An antibody Fv against a KTSC domain protein

A histidine in a loop near the C-terminus marked this site on the target, a KTSC domain-containing protein from Erythrobacteraceae. Its ring can both pack against aromatic side chains and form hydrogen bonds. All structures and outcomes described here came from computation, and no affinity was measured.

Target sequence: MLRATFSSSAISSASYNPVTGGLHIVFTSGRGYDFCGVPEAVWRGLCSAGSTGTFYNEVIRDHYQC

Starting Fv: VH: QVQLQESGPGLVKPSETLSLTCTVSGGSINSPLYFWGWIRQPPGKGLEWIGSIYYNGSTKYNPSLKSRVTISVDTSKNQFSLKMNSMTAADTAVYYCARRDIIYFTGGGRGGLGGYQYWGQGTLVTVSS VL: QSALTQPPSVSGAPGQRVAISCTGSSANIGDGYSFHWYQQLPRTAPKLLIYGNDKRPSGVPDRFSGSQSGTSASLVITGLQPEDEADYFCQSYDDSLRANVFGTGTKVTVL

The two are predicted to dock like this:
């Protein structure tokens, strides 16, 4: 299980399971969401993004529904 | 070098459905690193984003067009397609397909979703009776 | 009105500097999202000129530069040349619409 915390106005933390492709994102609102089938390259993109909130909205949101 | 090519009819009658295909060569459409888009441009006017598709079939659409647009992908043919229902004269435009890349760096730098770097040549679609 | 507002035209003499603004029409356009810029020569497909606010793809001369502030962006062309006469479009993302938006376009004329 890989974990990250962010200094973002939108996303507080995330955890990623590279075996299953499971991704859990905790937003600064306190809400958590689960995503499925996420490739590790996308996890690395989230972690290296200049803005994690904008990466989420453009790349992850609506693309990895469980 | 990846190349994209639009194909489909250049003339569509009012109320009919436009069907366009983008054929991708020199690279694979079956990749988590790319988004595949359709963009149009009425003659003498600006660019309008229609929508995009990801290799797993998930889509995003321009809300102003969403009710009549379907984008699909066929990874076995290395193609993605646009269908647009209920065509009118206002839909006369050059239609482009294009690819966006996810940009990321190990060890530093700013990642994110890039611009549309690779474009087809465009195909003019005229809606006329 | 729609999305990203650009001046309809700008002009300059060869060797001069021109700047093209790109301004979001609502707080949700360009807010935190990168701006990309495209050059479109007559009867050709757009060409990516700047991505990620300020990065140039390989083959784009360094006289083209981009910047971003808030919901606005700017493309600057220094050392203006006749081949720079083209239409220029910015592009960003509207968070509330979950949609990409292109700017209204700017024609650059070289005098």
């Amino acid at each position: 299980m890989l974990r990250a915390t962010f200094s973002s106005s939108a996303i507080s933390s995330a955890s990623y399971n590279p075996v299953t492709g499971g991704l859990h994102i905790v937003f600064t609102s306190g809400r958590g969401y689960d995503f499925c089938g996420v490739p590790e390259a996308v996890w690395r993109g989230l972690c290296s993004a200049g803005s994690t909130g904008t990466f989420y909205n453009e790349v992850i949101r609506d693309h990895y529904q469980c | 070098q990846v190349q994209l090519q639009e194909s489909g009819p250049g003339l569509v009658k009012p109320s009919e459905t436009l069907s366009l295909t983008c054929t991708v060569s020199g690279g694979s459409i079956n990749s988590p690193l790319y988004f595949w888009g359709w963009i149009r441009q009425p003659p003498g006017k600006g660019l309008e984003w229609i929508g995009s598709i990801y290799y797993n079939g998930s889509t995003k659409y321009n809300p102003s067009l969403k009710s009549r647009v379907t984008i699909s992908v066929d990874t076995s043919k290395n193609q993605f397609s646009l269908k647009m229902n209920s065509m009118t004269a206002a839909d006369t435009a050059v239609y482009y397909c294009a690819r966006r890349d996810i940009i990321y760096f190990t060890g530093g730098g700013r990642g994110g979703l890039g611009g549309y770097q690779y474009w087809g040549q465009g195909t003019l679609v005229t809606v006329s009776s | 009105q729609s999305a990203l507002t650009q001046p309809p035209s700008v002009s300059g003499a060869p060797g001069q500097r021109v700047a093209i603004s790109c301004t979001g029409s609502s707080a949700n356009i360009g807010d935190g999202y990168s701006f990309h810029w495209y050059q479109q020569l007559p009867r050709t497909a757009p060409k990516l000129l700047i991505y990620g606010n300020d990065k140039r793809p390989s083959g784009v001369p360094d006289r083209f530069s981009g910047s971003q502030s808030g919901t606005s962006a700017s493309l600057v062309i220094t050392g203006l040349q006749p081949e720079d006469e083209a239409d220029y479009f910015c592009q960003s993302y509207d968070d509330s619409l979950r949609a990409n938006v292109f700017g209204t376009g700017t024609k650059v004329t070289v005098l």

Binder residues carry H: or L: for the heavy or light chain, and target residues have no prefix. Numbering is sequential along each chain.

At the start, that histidine, His63, was surrounded by H:Phe35, H:Tyr54, H:Asn56, H:Ser58 and H:Lys60. In CDR-H3, H:Ile102 and H:Leu113 lay against the helix bearing Phe55 and Val59, while H:Arg100 formed a salt bridge with Glu58. Each variant was compared with its parent, the best design up to that point.

The first mutation, H:R110G in CDR-H3, was predicted to boost binding. Arginine had rested on Gly50, whereas glycine only grazed Ser48 and Gly50. Meanwhile L:Asp31 gained hydrogen bonds to Ser8 and the Gly53 backbone, so removing the bulk may have let CDR-L1 settle closer. This variant became the parent.

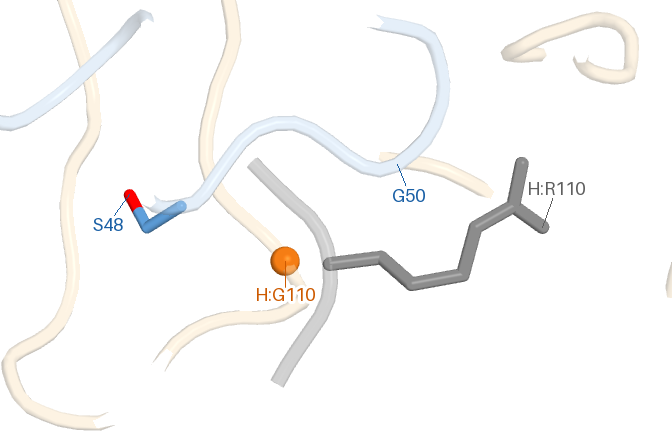
H:R110G beside Ser48 and Gly50, with the old side chain gray, the new residue orange and target residues blue. Dashes in these pictures mark polar contacts in a single prediction; the text counts only contacts that most of the models share.

With H:L113K and L:D31E together, predicted binding was far weaker. The leucine had covered Glu58 and Val59, and the aspartate had hydrogen-bonded to Ser8, Ser9 and Gly53. The variant could not be placed reliably, leaving its contacts unknown. Burying a charge against Val59 could be costly, but neither mutation was tested alone.

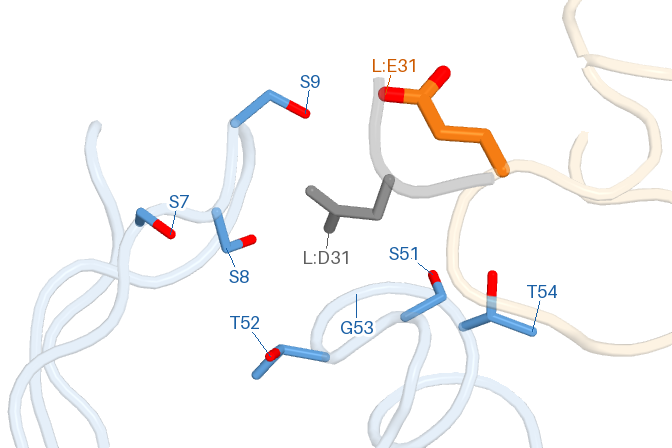
L:D31E laid onto the parent's pose, near Ser7 to Ser9 and Ser51 to Thr54.

The pair H:L113Y and L:G32H was computed to be highly unfavorable. The binder shifted, taking the tyrosine to Cys36 and Cys66, and the new histidine to the target's Phe27, Tyr33 and Tyr56. H:Phe35 and H:Lys60 lost their hold on His63. The original arrangement perhaps lacked room for one or both rings.

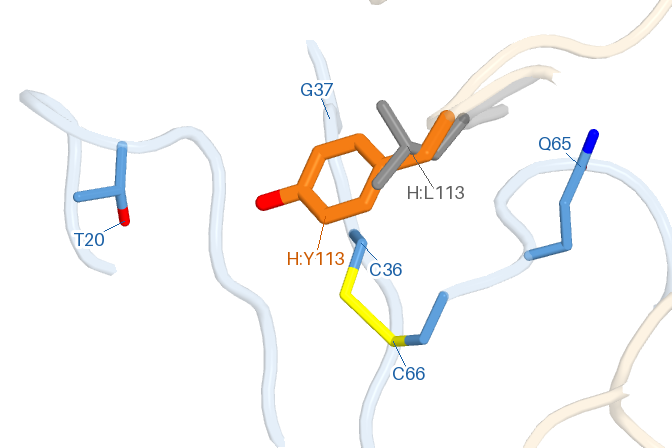
H:L113Y with the parent laid onto the new pose, near Thr20, Cys36, Gly37, Gln65 and Cys66.

In CDR-H1, H:L33E was predicted to diminish binding. Leucine had scarcely reached Ala41, and glutamate packed against it. A methyl group offers a carboxylate no polar partner, which may have made the closer contact a liability.

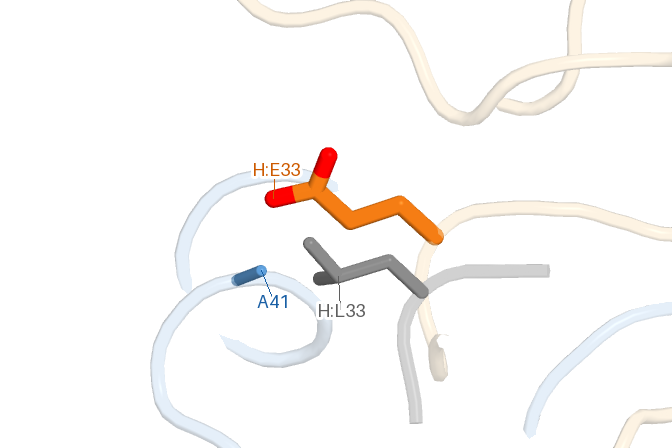
H:L33E beside Ala41.

A variant carrying H:I103G and L:D95G was predicted to bind worse. Position H:103 made no lasting target contact in either form. In CDR-L3, glycine gave up the aspartate's hydrogen bond to Asn57, although H:Lys60 gained one to the Glu58 backbone. The lost bond or greater loop flexibility could have been responsible.

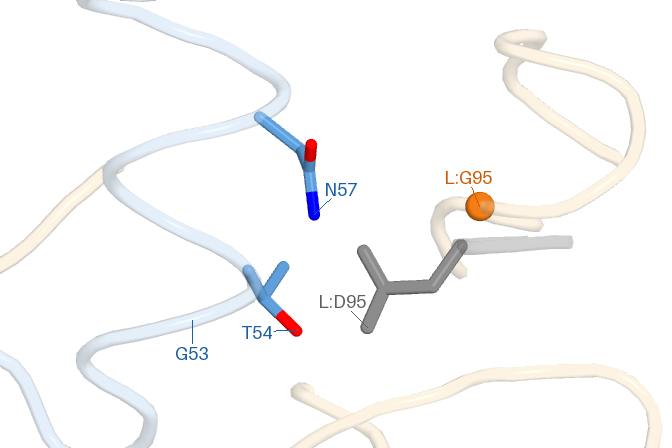
L:D95G near Gly53, Thr54 and Asn57.

Combining H:D101E with L:R98E made predicted binding stronger. Neither acid at H:101 steadily touched the target. At L:98, a positive charge close to Arg61 gave way to a salt bridge with it, a plausible but unisolated source of the gain. H:Ile102 also picked up Ala41 and Val42, while H:Gly111 and L:Asp31 lost hydrogen bonds. Both mutations were carried forward.

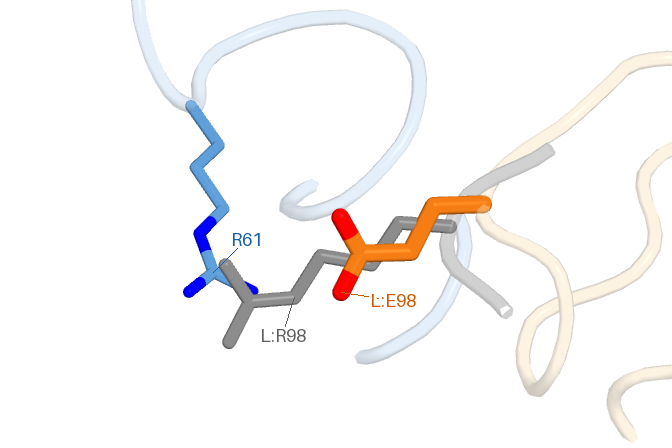
L:R98E beside Arg61.

On its own, H:F105G in CDR-H3 was computed to be strongly unfavorable. The backbone hydrogen bond to Ser48 survived, but H:Ile102 left Ala41 and Val42. The ring may have supported the loop's shape in this parent, although its direct contacts did not explain so large a loss.

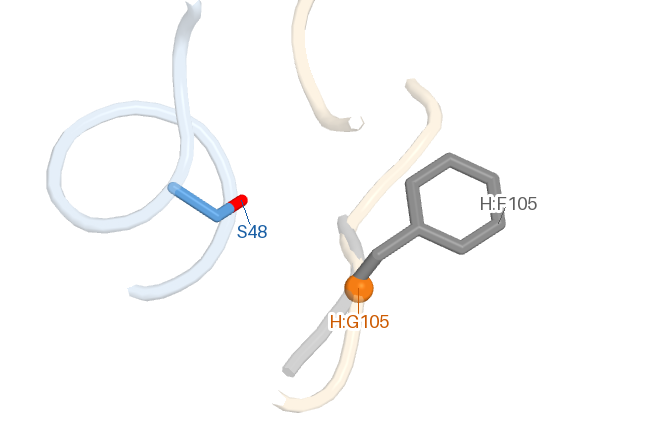
H:F105G beside Ser48.

Predicted binding was much weaker with H:Y54A and L:G32S. The CDR-H2 tyrosine had packed against His63 and Tyr64 and hydrogen-bonded to the latter, whereas alanine merely brushed His63. Position L:32 stayed marginal, and L:Asp95 lost its bond to Asn57. Removal of the aromatic ring seemed the likelier cause.

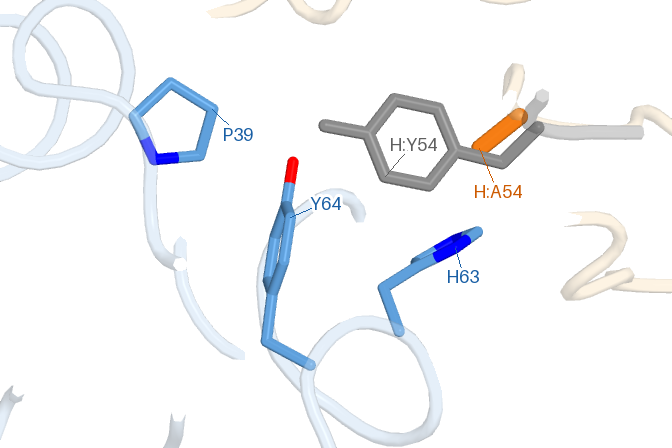
H:Y54A near Pro39, His63 and Tyr64.

Together, H:N56S, H:G109H, L:G30H and L:G32T were predicted to diminish binding. The shorter serine lost asparagine's hydrogen bond to the His63 backbone, and H:His109 only skimmed the surface. L:His30 bonded to Ser9, and L:Thr32 to Gly50 and Ser51. These additions apparently failed to offset the losses, which included H:Ile102 packing on Ala41 and Val42.

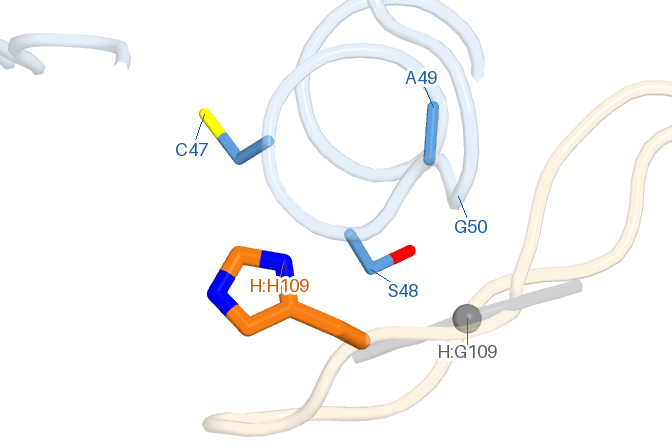
H:G109H near Cys47, Ser48, Ala49 and Gly50.

L:D31E with the reversion L:E98R left predicted binding about the same, and the parent was kept. Either acid at L:31 made only glancing contact. The restored arginine again lay near Arg61 but formed a salt bridge with Asp62, suggesting that this target loop offered a partner for either charge.

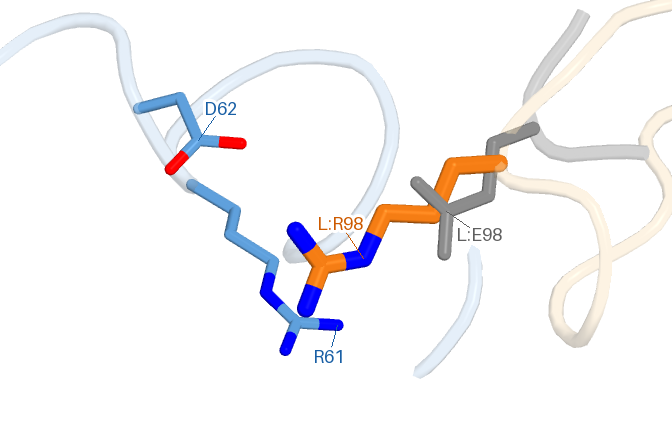
L:E98R beside Arg61 and Asp62.

The variant with H:S58T, H:G112T, L:Y33V and L:D95Y was predicted to bind far worse. H:Thr58 preserved the His63 contacts, and H:112 remained peripheral. Valine lost the tyrosine's packing and its hydrogen bond to Glu58, while L:Tyr95 lay on Gly53 and Thr54 without aspartate's bonds to Thr54 and Asn57. Losing polar contacts along this helix may have contributed.

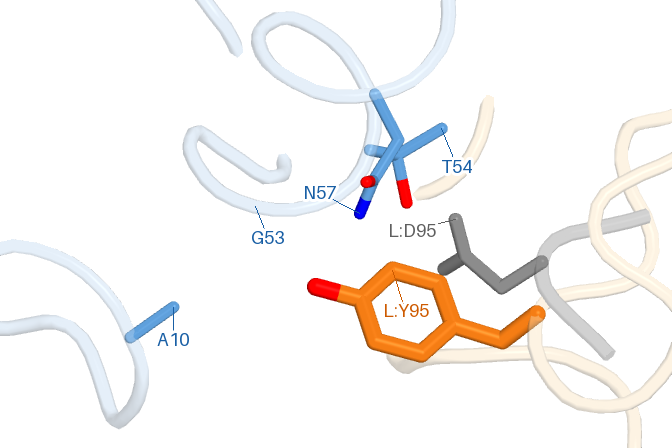
L:D95Y near Ala10, Gly53, Thr54 and Asn57.

The combination of H:Y104L, H:F105G, L:Y33E and L:E98R was computed to be favorable and became the parent. Leucine kept tyrosine's contact with Arg44 but not Ala41, and H:Gly105 retained the backbone bond to Ser48. L:Glu33 abandoned its tyrosine's contacts, and L:Arg98 paired with Asp62. Elsewhere H:Ile102 moved to Phe55, and H:Gly111 and L:Gly30 gained backbone bonds to Gly50 and Ser9, respectively. Since H:F105G alone had been so costly, its companions may have let the loops adopt another fit, though no single mutation could be credited.

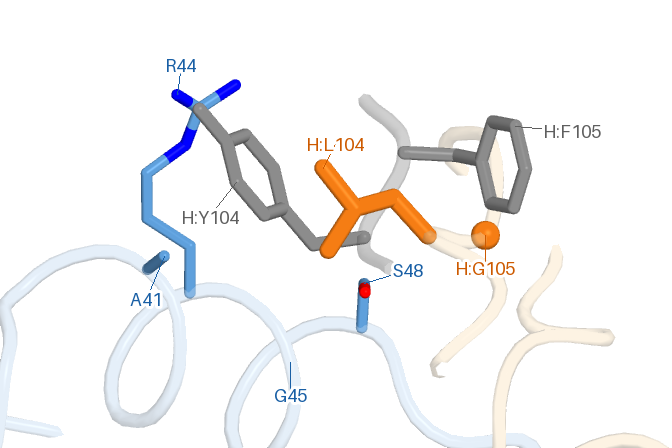
H:Y104L and H:F105G near Ala41, Arg44, Gly45 and Ser48.

H:G105T was computed to be roughly neutral and was not retained. Threonine stayed just within reach of Ser48 but lost the backbone hydrogen bond, which apparently mattered little in this parent.

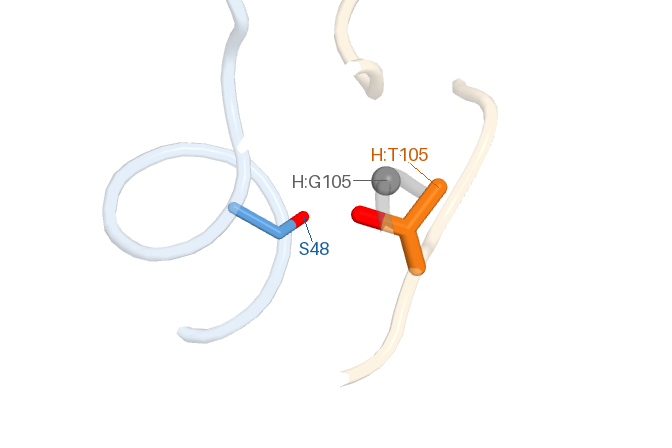
H:G105T beside Ser48.

Predicted binding was essentially unchanged by L:G30D, so glycine stayed. A backbone hydrogen bond to Ser9 was replaced by a bond to Ser8, probably an even exchange along this serine-rich loop.

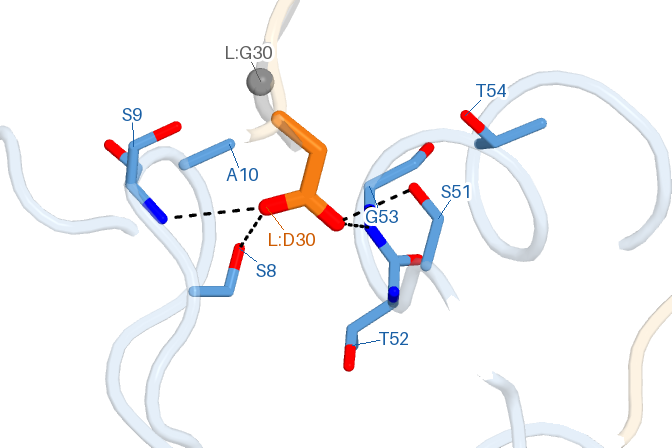
L:G30D near Ser8 to Ala10 and Ser51 to Thr54.

The L:D95S variant was predicted to bind about as well as the parent, which it did not replace. Serine still packed against Asn57 and traded the Arg61 salt bridge for a backbone hydrogen bond, while CDR-L1 lost contacts with Ser8 and Ser9. A small polar residue seemed sufficient here, even without a charge.

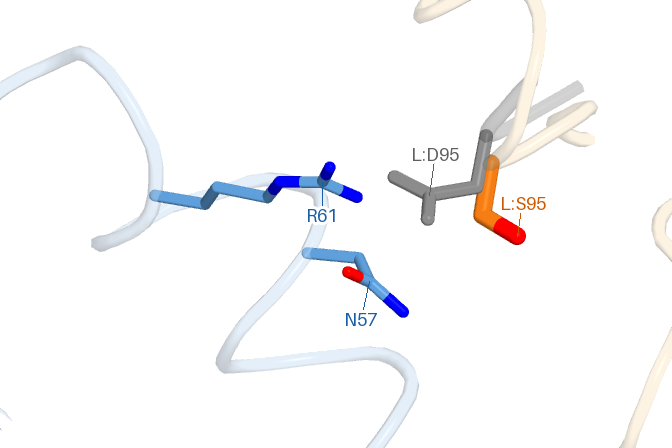
L:D95S beside Asn57 and Arg61.

H:S58Q, H:L104N, L:D31Q and L:D95G were together predicted to diminish binding sharply. H:Gln58 still touched His63 but lacked serine's hydrogen bond, while H:Asn104 kept Arg44 and added a bond to Ser48. Both light-chain positions disengaged, L:31 from the loops around Ser8 and Ser51, and L:95 from Asn57 and Arg61. This broad loss of polar contacts probably outweighed the new bond.

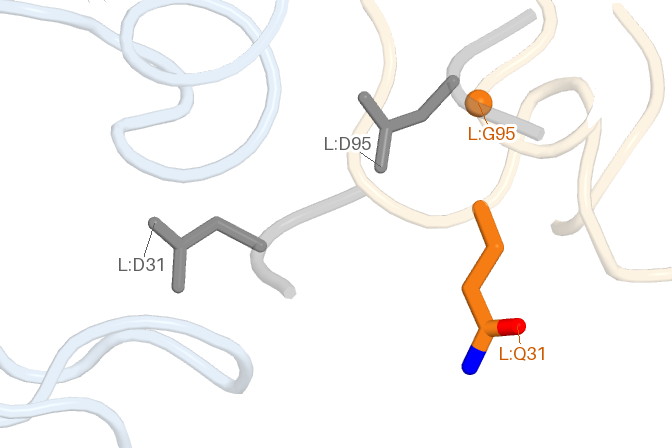
L:D31Q and L:D95G with the parent laid onto the new pose, and no target residue close enough to draw.

The best design overall carried H:D101E, H:Y104L, H:F105G, H:R110G and L:Y33E, with L:98 back at its original arginine. Its interface was modelled with confidence, and its predicted binding was far stronger than that of the start.

Final Fv: VH: QVQLQESGPGLVKPSETLSLTCTVSGGSINSPLYFWGWIRQPPGKGLEWIGSIYYNGSTKYNPSLKSRVTISVDTSKNQFSLKMNSMTAADTAVYYCARREIILGTGGGGGGLGGYQYWGQGTLVTVSS VL: QSALTQPPSVSGAPGQRVAISCTGSSANIGDGESFHWYQQLPRTAPKLLIYGNDKRPSGVPDRFSGSQSGTSASLVITGLQPEDEADYFCQSYDDSLRANVFGTGTKVTVL

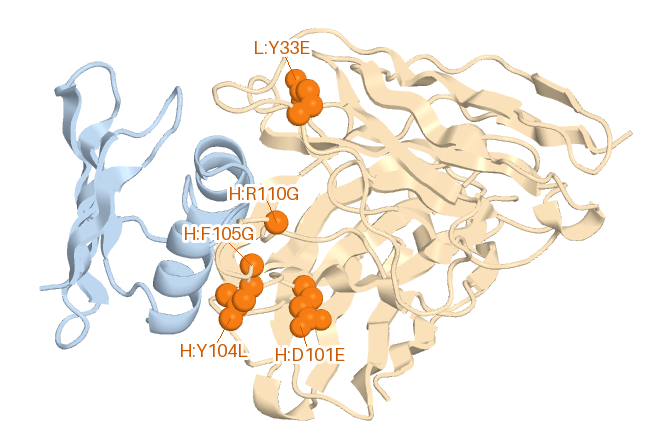
The final complex, with the target pale blue, the binder pale orange and side chains that differ from the start as orange spheres.

The predictions favored a binder that enclosed His63 with aromatic rings at H:35 and H:54 and compact hydrogen-bonding groups at H:56 and H:58. Along the helix, the best design kept aliphatic H:Ile102 and H:Leu113 over Phe55 and Val59, H:Arg100 opposite Glu58, and L:Tyr93 against Asn57 and Glu58. The predictions also favored glycine at H:110, aspartate at L:31 and a small polar residue at L:95, while L:98 accommodated either charge.

Changes to avoid, on the same computed evidence, were glutamate beside Ala41, lysine or tyrosine at H:113, truncation of H:Tyr54, and glycine or tyrosine at L:95, although most of these were seen only in combination. Glycine at H:105 depended on its context and was best judged together with the surrounding loops.